How does a small helical protein grip a surface made largely of loops, where exposed leucines lie among charged side chains and bare backbone? It has to cover the nonpolar groups without stranding polar ones away from water or a partner. That is the problem posed by this site on a bacterial methylated-DNA--[protein]-cysteine S-methyltransferase.

Target sequence: MILKGTKFQLKVWKYLKSIPKGELRTYSQVAIAIKKPKAVRAVANAIGKNPYAPKIPCHRVIRSDGSLGGYSGKGGINTKRKLLKLEGILL

Starting minibinder: MDFNLVVRALRRALKREKNPSARRDLRAWLRLQKERAKQNPPKPSPITRRVLMKVAKHRVRQMKGLSKRNRREILRAFRVVLSQ

This is the structural model for those sequences.
């Protein structure tokens, strides 16, 4: 799969690919993982611009306060809940 | 993970809780947690379990009128389950 995006977007999306099925991260944890801990808003923006959902599993990232956040893929937050449920994560 | 502990805590909370909006939210959440208990999903990593604890705290925070006792007891049950 050939990914097209900015250098920052690709860094974020490559990390998302490593999040296993049935696992979750927060946006802050993603920022820390890509060694840009202060860039949480930029990380959230890059995740929201993911055109490869669900192959790049942006649905596995939620807000640090525990709220689900958004989902830019078809069906919005309801699809995010459905994908997580299919992966054994009932919220 | 034994989500039956959460189911029991939610049932006790629902029995004690007087606020109608909180009772409605507890009933919906109880239904969801009964489903989770039936699924008996594999234990996720510690990092994910910490995230799930944040989710539980968020849900409790969103339940307007939920008593302080019920907040504490529900969250205690989640901590026990998610530490298993």
């Amino acid at each position: 799969m050939i990914l097209k995006g900015t250098k920052f977007q690709l860094k974020v999306w490559k990390y998302l690919k490593s999040i296993p099925k049935g696992e979750l991260r927060t946006y802050s944890q993603v920022a820390i993982a890509i060694k840009k801990p202060k860039a949480v808003r930029a990380v959230a923006n890059a995740i929201g611009k993911n055109p490869y959902a669900p192959k790049i599993p942006c649905h596995r990232v939620i807000r640090s306060d525990g709220s689900l956040g958004g989902y830019s893929g078809k069906g919005g937050i309801n699809t995010k809940r459905k994908l997580l449920k299919l992966e054994g994560i009932l919220l | 993970m034994d989500f039956n502990l959460v189911v029991r805590a939610l049932r006790r909370a629902l029995k004690r809780e007087k606020n109608p909006s909180a009772r409605r939210d507890l009933r919906a959440w109880l239904r969801l947690q009964k489903e989770r208990a039936k699924q008996n999903p594999p234990k996720p990593s510690p990092i994910t379990r910490r995230v799930l604890m944040k989710v539980a705290k968020h849900r409790v925070r969103q339940m307007k009128g939920l008593s302080k006792r019920n907040r504490r007891e529900i969250l205690r049950a989640f901590r026990v389950v998610l530490s298993q």

Structures and binding changes alike are computed from predicted interfaces, not measured. Each variant is made from, and compared with, the best design so far, called the incumbent. Target residues are labelled as such; all others belong to the binder, which initially meets the site with helix 2, helix 3 and the loop between them.

## Variant 1

On helix 2, Glu35 rests against target Leu90, while Lys54 on helix 3 grazes target Thr26 and Ser64 through Gly66. What does E35N/K54D do?

Prediction: The pair is predicted to be harmless, but is not kept. Asn35 only brushes target Leu90 and Asp54 only target Ser64, suggesting that neither original side chain is essential.

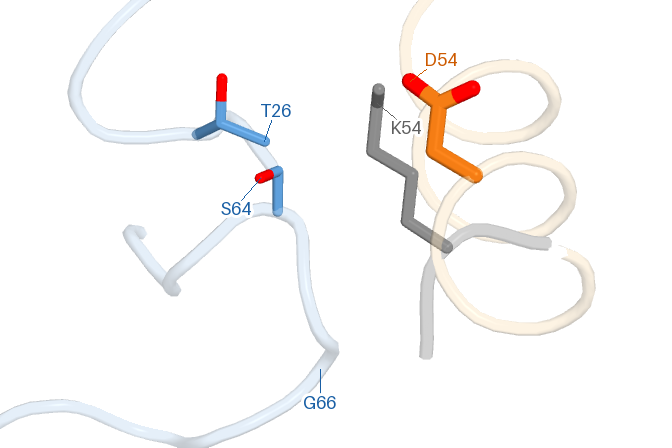
K54D beside target Thr26, Ser64 and Gly66, with the old side chain gray, the new one orange and target residues blue. Each close-up shows one of several predicted models, with close polar atoms joined by dashes; some don't hold up in repeat predictions, and the text doesn't count them.

## Variant 2

Leu32 on helix 2 contacts target Leu90 and Leu91, and His58 on helix 3 covers target Gly66 and Ser67. How does L32D/H58Y fare?

Prediction: The calculation favors it, making it the incumbent. Asp32 forms a salt bridge with target Lys85, and Tyr58 also reaches target Asp65. Gln33 and Gln39 gain hydrogen bonds to the target backbone. Charge pairing, the broader ring or both could be responsible.

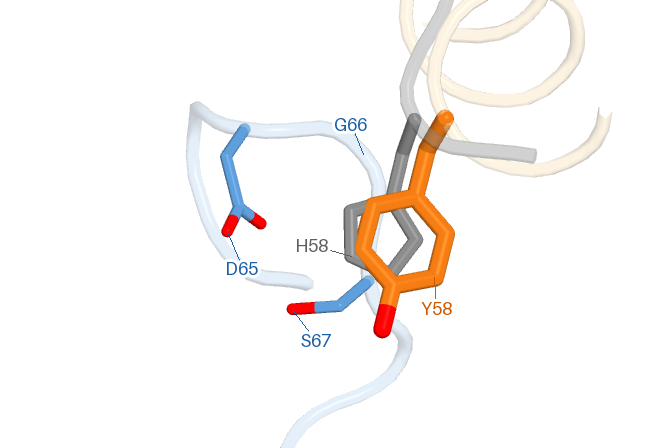
H58Y with target Asp65, Gly66 and Ser67.

## Variant 3

Arg36 on helix 2 hydrogen-bonds to the backbone of target Gly88 and leans on target Leu90. Leu52 on helix 3 touches target Leu24 and Leu91. What follows from R36K/L52V?

Prediction: Binding is predicted to weaken, so the incumbent stays. Lys36 loses the hydrogen bond, and the shorter Val52 loses target Leu24. Either loss may matter.

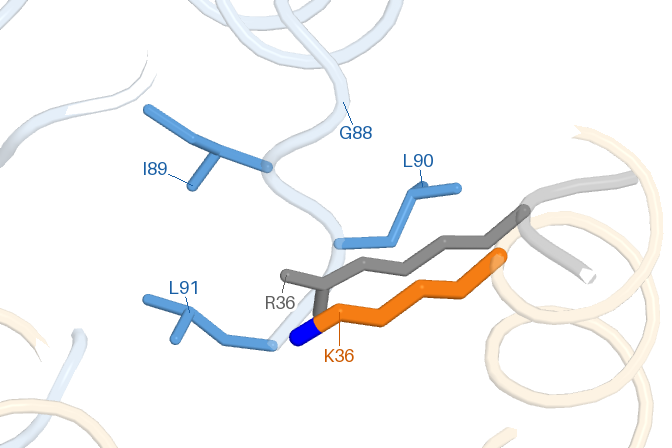
R36K with target Gly88 through Leu91.

## Variant 4

Ser45, in the connecting loop, hydrogen-bonds to target Glu23 through both backbone and side chain. Tyr58 covers target Asp65 through Ser67. Where does S45D/Y58H land?

Prediction: It comes out far behind in the prediction and is dropped. Asp45 brings a negative charge close to target Glu23, and His58 loses target Asp65. Repulsion is a likely cause, though it is not isolated here.

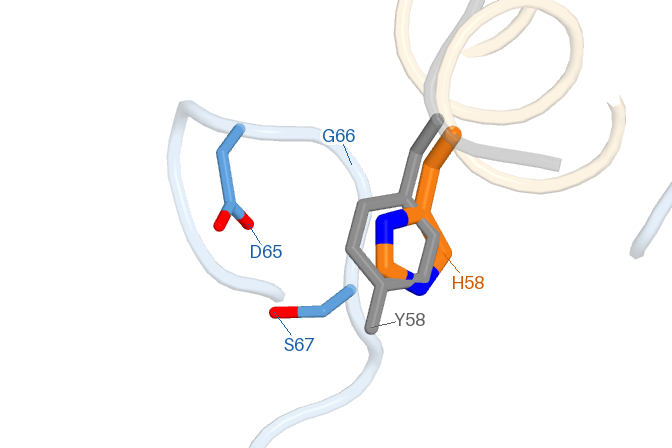
Y58H with target Asp65, Gly66 and Ser67.

## Variant 5

Thr48 on helix 3 nestles against target Glu23 and Leu24, hydrogen-bonding to the former and to the latter's backbone. Tyr58 lies along target Asp65 through Ser67. What about T48W/Y58R?

Prediction: The calculation strongly disfavors it, and the incumbent stands. The binder cannot be placed reliably, so new contacts are unknown. Tryptophan may be too bulky for the threonine's niche, but Arg58 could contribute.

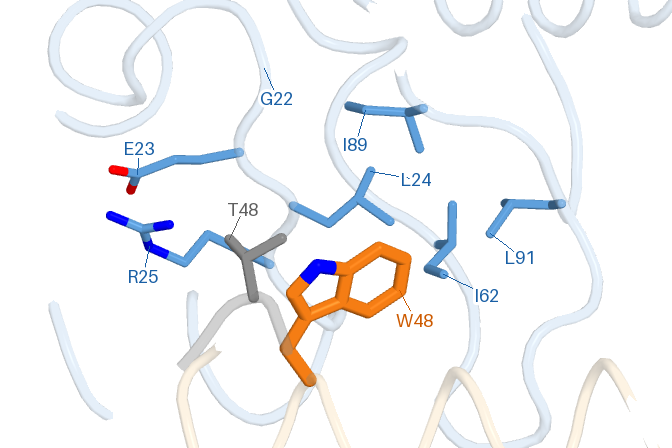
T48W among target residues including Glu23, Leu24 and Arg25.

## Variant 6

With Ser45 bonded to target Glu23 and Tyr58 spanning target Asp65 through Ser67, what does S45N/Y58S bring?

Prediction: It is predicted to be very harmful and is discarded. Asn45 keeps only the backbone hydrogen bond, and Ser58 reaches only target Gly66. Lost coverage of that loop plausibly accounts for part of the cost.

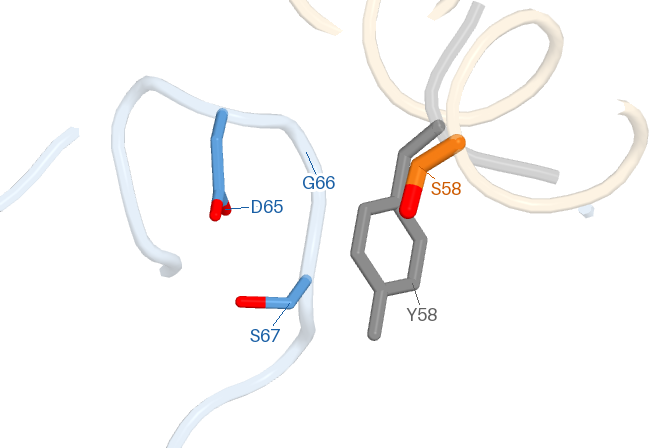
Y58S with target Asp65, Gly66 and Ser67.

## Variant 7

Val51 on helix 3 sits against target Leu24, Thr26 and Ile62. What is the effect of V51I?

Prediction: This change is predicted to strengthen binding and joins the incumbent. Ile51 keeps those neighbors and adds target Arg25. Its extra carbon probably fills this partly nonpolar patch more completely.

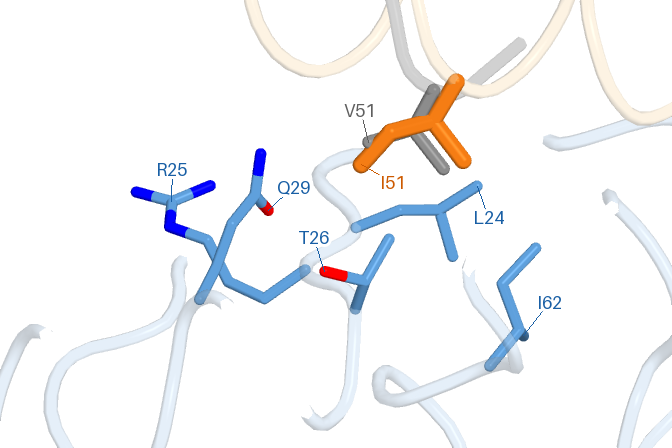
V51I with target Leu24, Arg25, Thr26 and Ile62.

## Variant 8

Neither Arg27 on helix 2 nor Arg50 on helix 3 has a lasting contact with the target. How does R27Y/R50A compare?

Prediction: It comes out level in the prediction and is not adopted. The replacements also stay clear of the target, which likely explains the indifference.

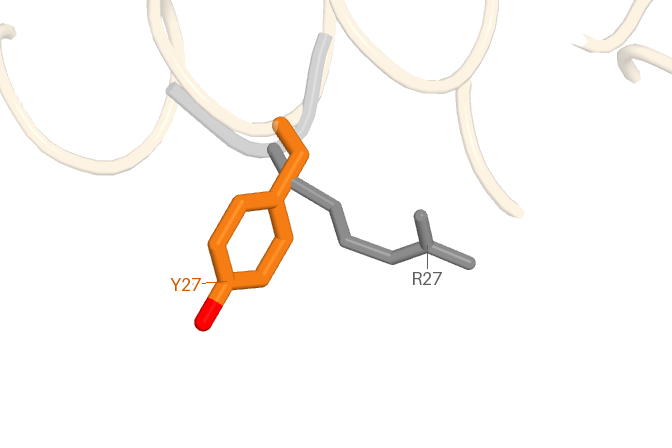
R27Y, with no target residue near enough to draw.

## Variant 9

Tyr58 now lies over target Gly66 and Ser67. What happens with Y58V?

Prediction: The change is predicted to be harmful, so tyrosine stays. Val58 touches target Gly66 but loses target Ser67. Glycine leaves the backbone exposed, and a flat ring probably covers this stretch better than a short, branched side chain.

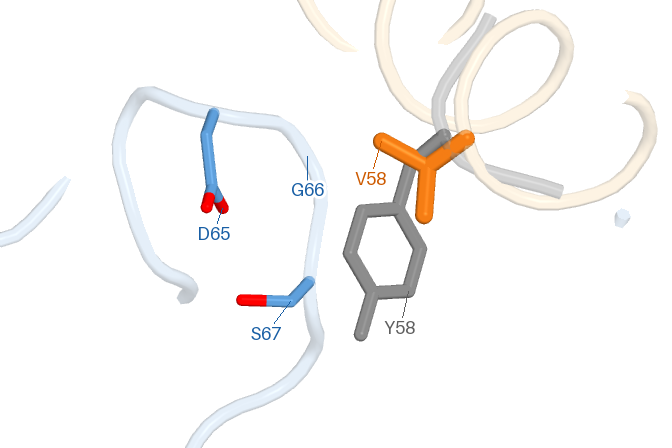
Y58V with target Asp65, Gly66 and Ser67.

## Variant 10

Asp32 pairs with target Lys85, and Ile51 contacts target Leu24, Arg25, Thr26 and Ile62. What does D32A/I51S do?

Prediction: Binding is predicted to weaken greatly, and neither change is kept. The salt bridge disappears, and Ser51 retains only target Leu24. A small polar group probably underfills this patch, although the two losses cannot be separated.

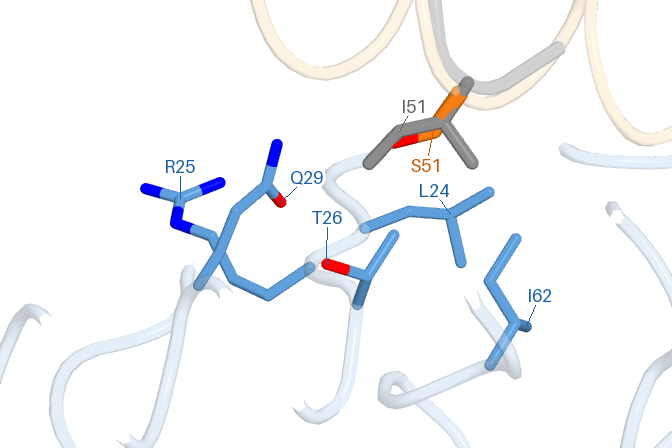
I51S with target Leu24, Arg25, Thr26 and Ile62.

## Variant 11

Arg36 lies along target Gly88 through Leu90, bonding to the glycine's backbone, while Lys54 skims target Ser64 through Gly66. How does R36Q/K54L fare?

Prediction: The calculation finds it harmless, leaving the incumbent in place. Gln36 hydrogen-bonds to the backbone of target Gly88 and Leu90, so a neutral donor can apparently serve here. Leu54 remains peripheral, and the Asp32 salt bridge is lost without evident net cost.

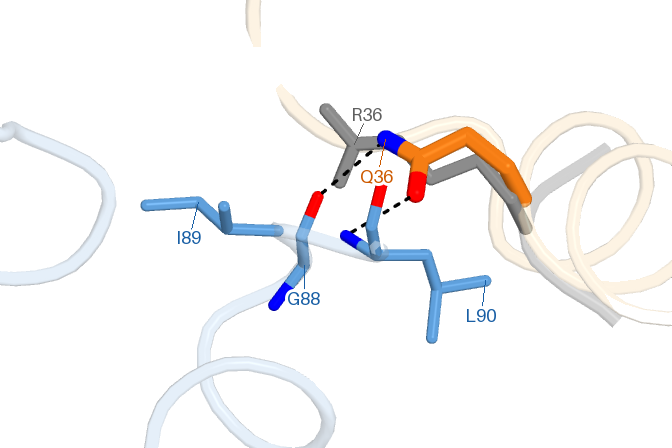
R36Q with target Gly88, Ile89 and Leu90.

## Variant 12

Thr48 hydrogen-bonds to target Glu23 and Leu24, and one turn along, Ile51 covers target Leu24 through Thr26 and Ile62. What follows from T48L/I51D?

Prediction: It falls far behind in the prediction and is dropped. No dependable binding arrangement emerges. Leucine lacks threonine's hydroxyl, and aspartate would put charge against nonpolar side chains; either could be costly.

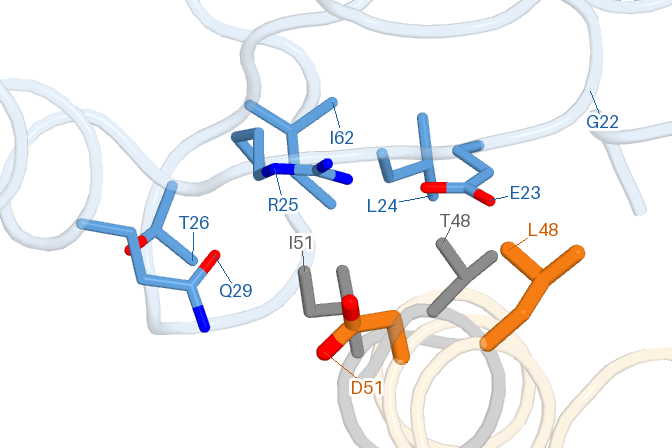
T48L/I51D with target residues including Glu23, Leu24, Thr26 and Ile62.

## Variant 13

Gln33 on helix 2 touches target Leu90, and Ile51 occupies the patch around target Leu24 and Ile62. Where does Q33W/I51E land?

Prediction: It is heavily disfavored by the calculation, and the incumbent remains. The modelled complex is too uncertain to supply contacts. Burying a charge at position 51 is a plausible cause, though the bulk of Trp33 may also matter.

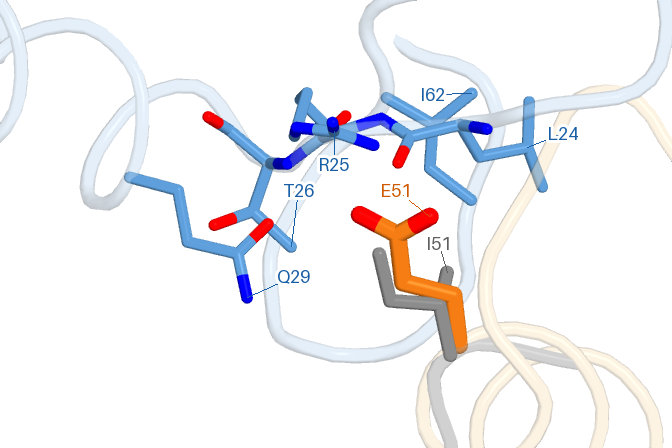
I51E, laid onto the earlier design's pose, with target Leu24, Arg25, Thr26 and Ile62.

## Variant 14

On helix 2, Trp29 just brushes target Leu91, and Gln33 rests on target Leu90. What does W29Y/Q33A bring?

Prediction: The pair is predicted to be helpful and is carried forward. Tyr29 settles against target Leu90, which Ala33 hardly reaches. Arg36 gains contact with target Lys85, and Leu52 with target Ile89. The Asp32 salt bridge goes, as do hydrogen bonds from Arg36 and Arg59 to the target backbone. Better packing may outweigh those losses, but neither change can be credited alone.

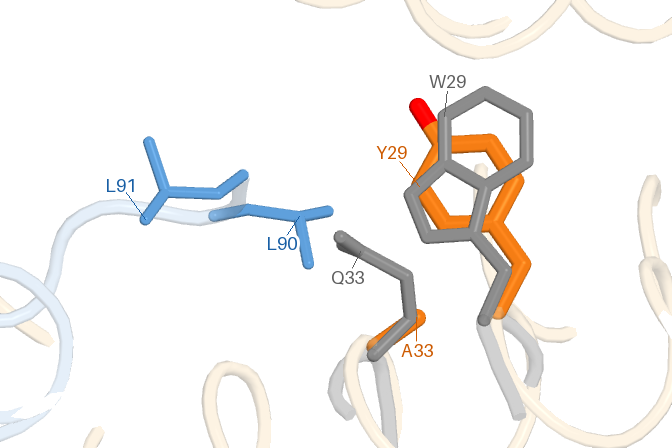
W29Y/Q33A with target Leu90 and Leu91.

## Variant 15

Within helix 3, Ile47 grazes target Leu24, Arg25 and Gln29, and Arg59 leans on target Leu91. What about I47A/R59P?

Prediction: A large loss of binding is predicted, so it is discarded. Ala47 still grazes target Gln29 and Pro59 still meets target Leu91, so these contacts explain little, though Leu52 loses target Leu24. Proline lacks a backbone amide hydrogen and may disturb the helix.

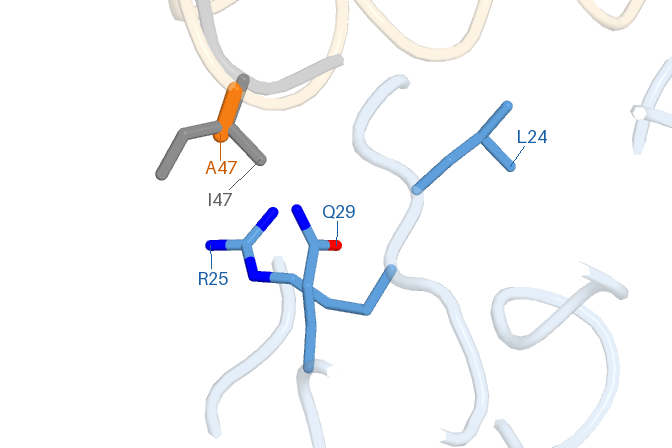
I47A with target Leu24, Arg25 and Gln29.

## Variant 16

Phe3 on helix 1 touches target Leu90, and Ser45 holds target Glu23 through backbone and side chain. How does F3L/S45H compare?

Prediction: Computed binding is about unchanged, and the incumbent stays. Leu3 scarcely reaches target Leu90, while His45 keeps the backbone hydrogen bond. The serine hydroxyl therefore seems dispensable.

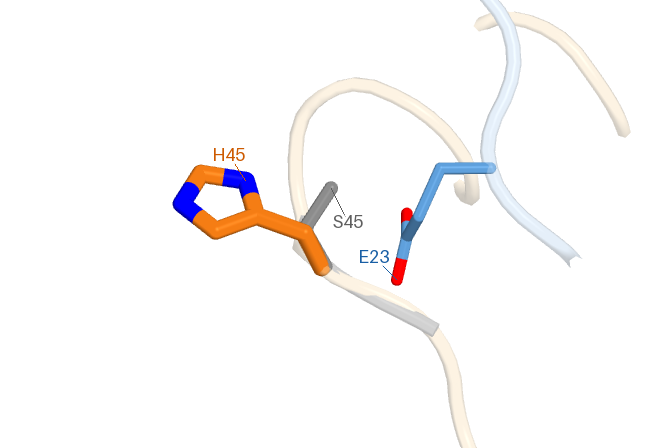
S45H with target Glu23.

## Variant 17

Lys54 skims target Ser64 through Gly66, and its neighbor Val55 contacts target Gly66 and Leu91. What does K54R/V55A do?

Prediction: It is predicted to be harmless and is not adopted. Arg54 stays at the margin, and Ala55 keeps only target Gly66. Arg59 regains its hydrogen bond to the backbone of target Leu91, perhaps compensating.

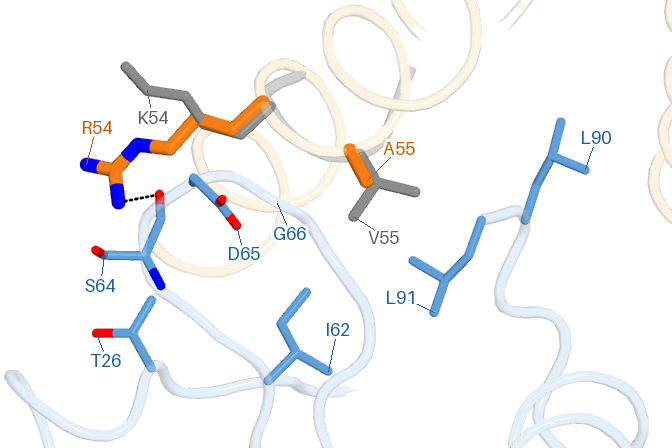
K54R/V55A with target residues including Thr26, Ser64, Gly66 and Leu91.

## Variant 18

Val55 touches target Gly66 and Leu91, and Tyr58 covers target Gly66 and Ser67. What happens with V55A/Y58H?

Prediction: The calculation has no clear preference, so the incumbent holds. Both new residues keep those contacts. Histidine's ring seems adequate in this setting, which cautions against crediting variant 2 to tyrosine alone.

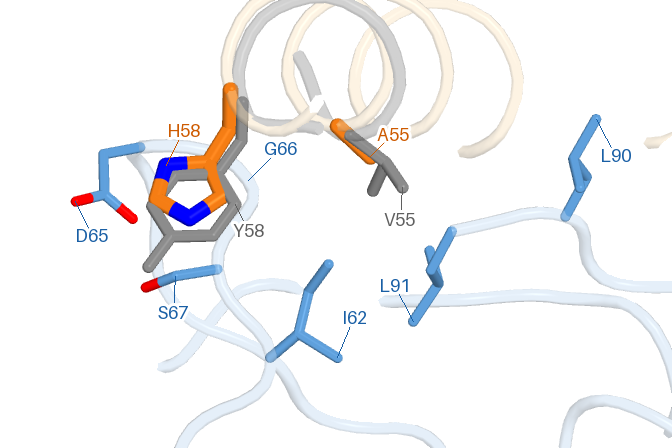
V55A/Y58H with target residues including Gly66, Ser67 and Leu91.

## What this target wants

The best design is variant 14, which carries W29Y/L32D/Q33A/V51I/H58Y and comes out far ahead of the start in the prediction, with a confidently modelled interface.

Final sequence: MDFNLVVRALRRALKREKNPSARRDLRAYLRDAKERAKQNPPKPSPITRRILMKVAKYRVRQMKGLSKRNRREILRAFRVVLSQ

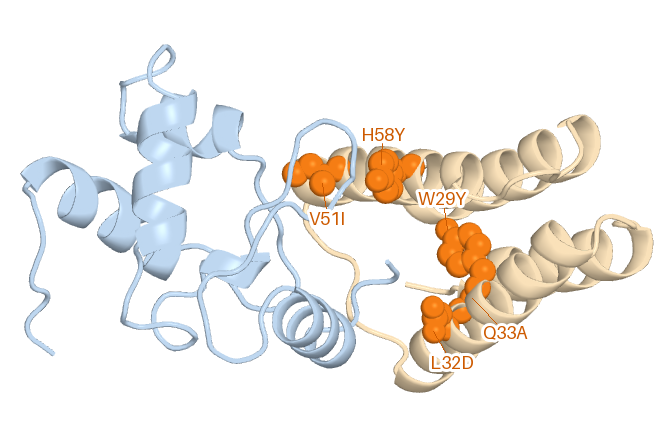
The whole final complex, with the target pale blue, the binder pale orange and side chains that differ from the start as orange spheres.

Along helix 3, the predictions favor a substantial nonpolar side chain at position 51, isoleucine over valine, against target Leu24 and Ile62. They also favor a ring at 58, tyrosine or histidine, over target Gly66 and Ser67. Only these two positions are tested by single changes.

Paired changes suggest keeping the small, hydrogen-bonding Thr48 at target Glu23 and Leu24, the backbone bond from position 45, and leucine at 52. Around target Gly88 through Leu90, the predictions favor Tyr29 together with Ala33, and accept arginine or glutamine at 36. Positions 27, 35, 50 and 54 appear tolerant, alanine suffices at 55, and the Asp32 salt bridge seems optional.

The calculation disfavors short side chains at 58 and, on evidence from pairs, serine or an acid at 51, bulky nonpolar residues at 48, aspartate at 45 beside target Glu23, and proline at 59 within helix 3.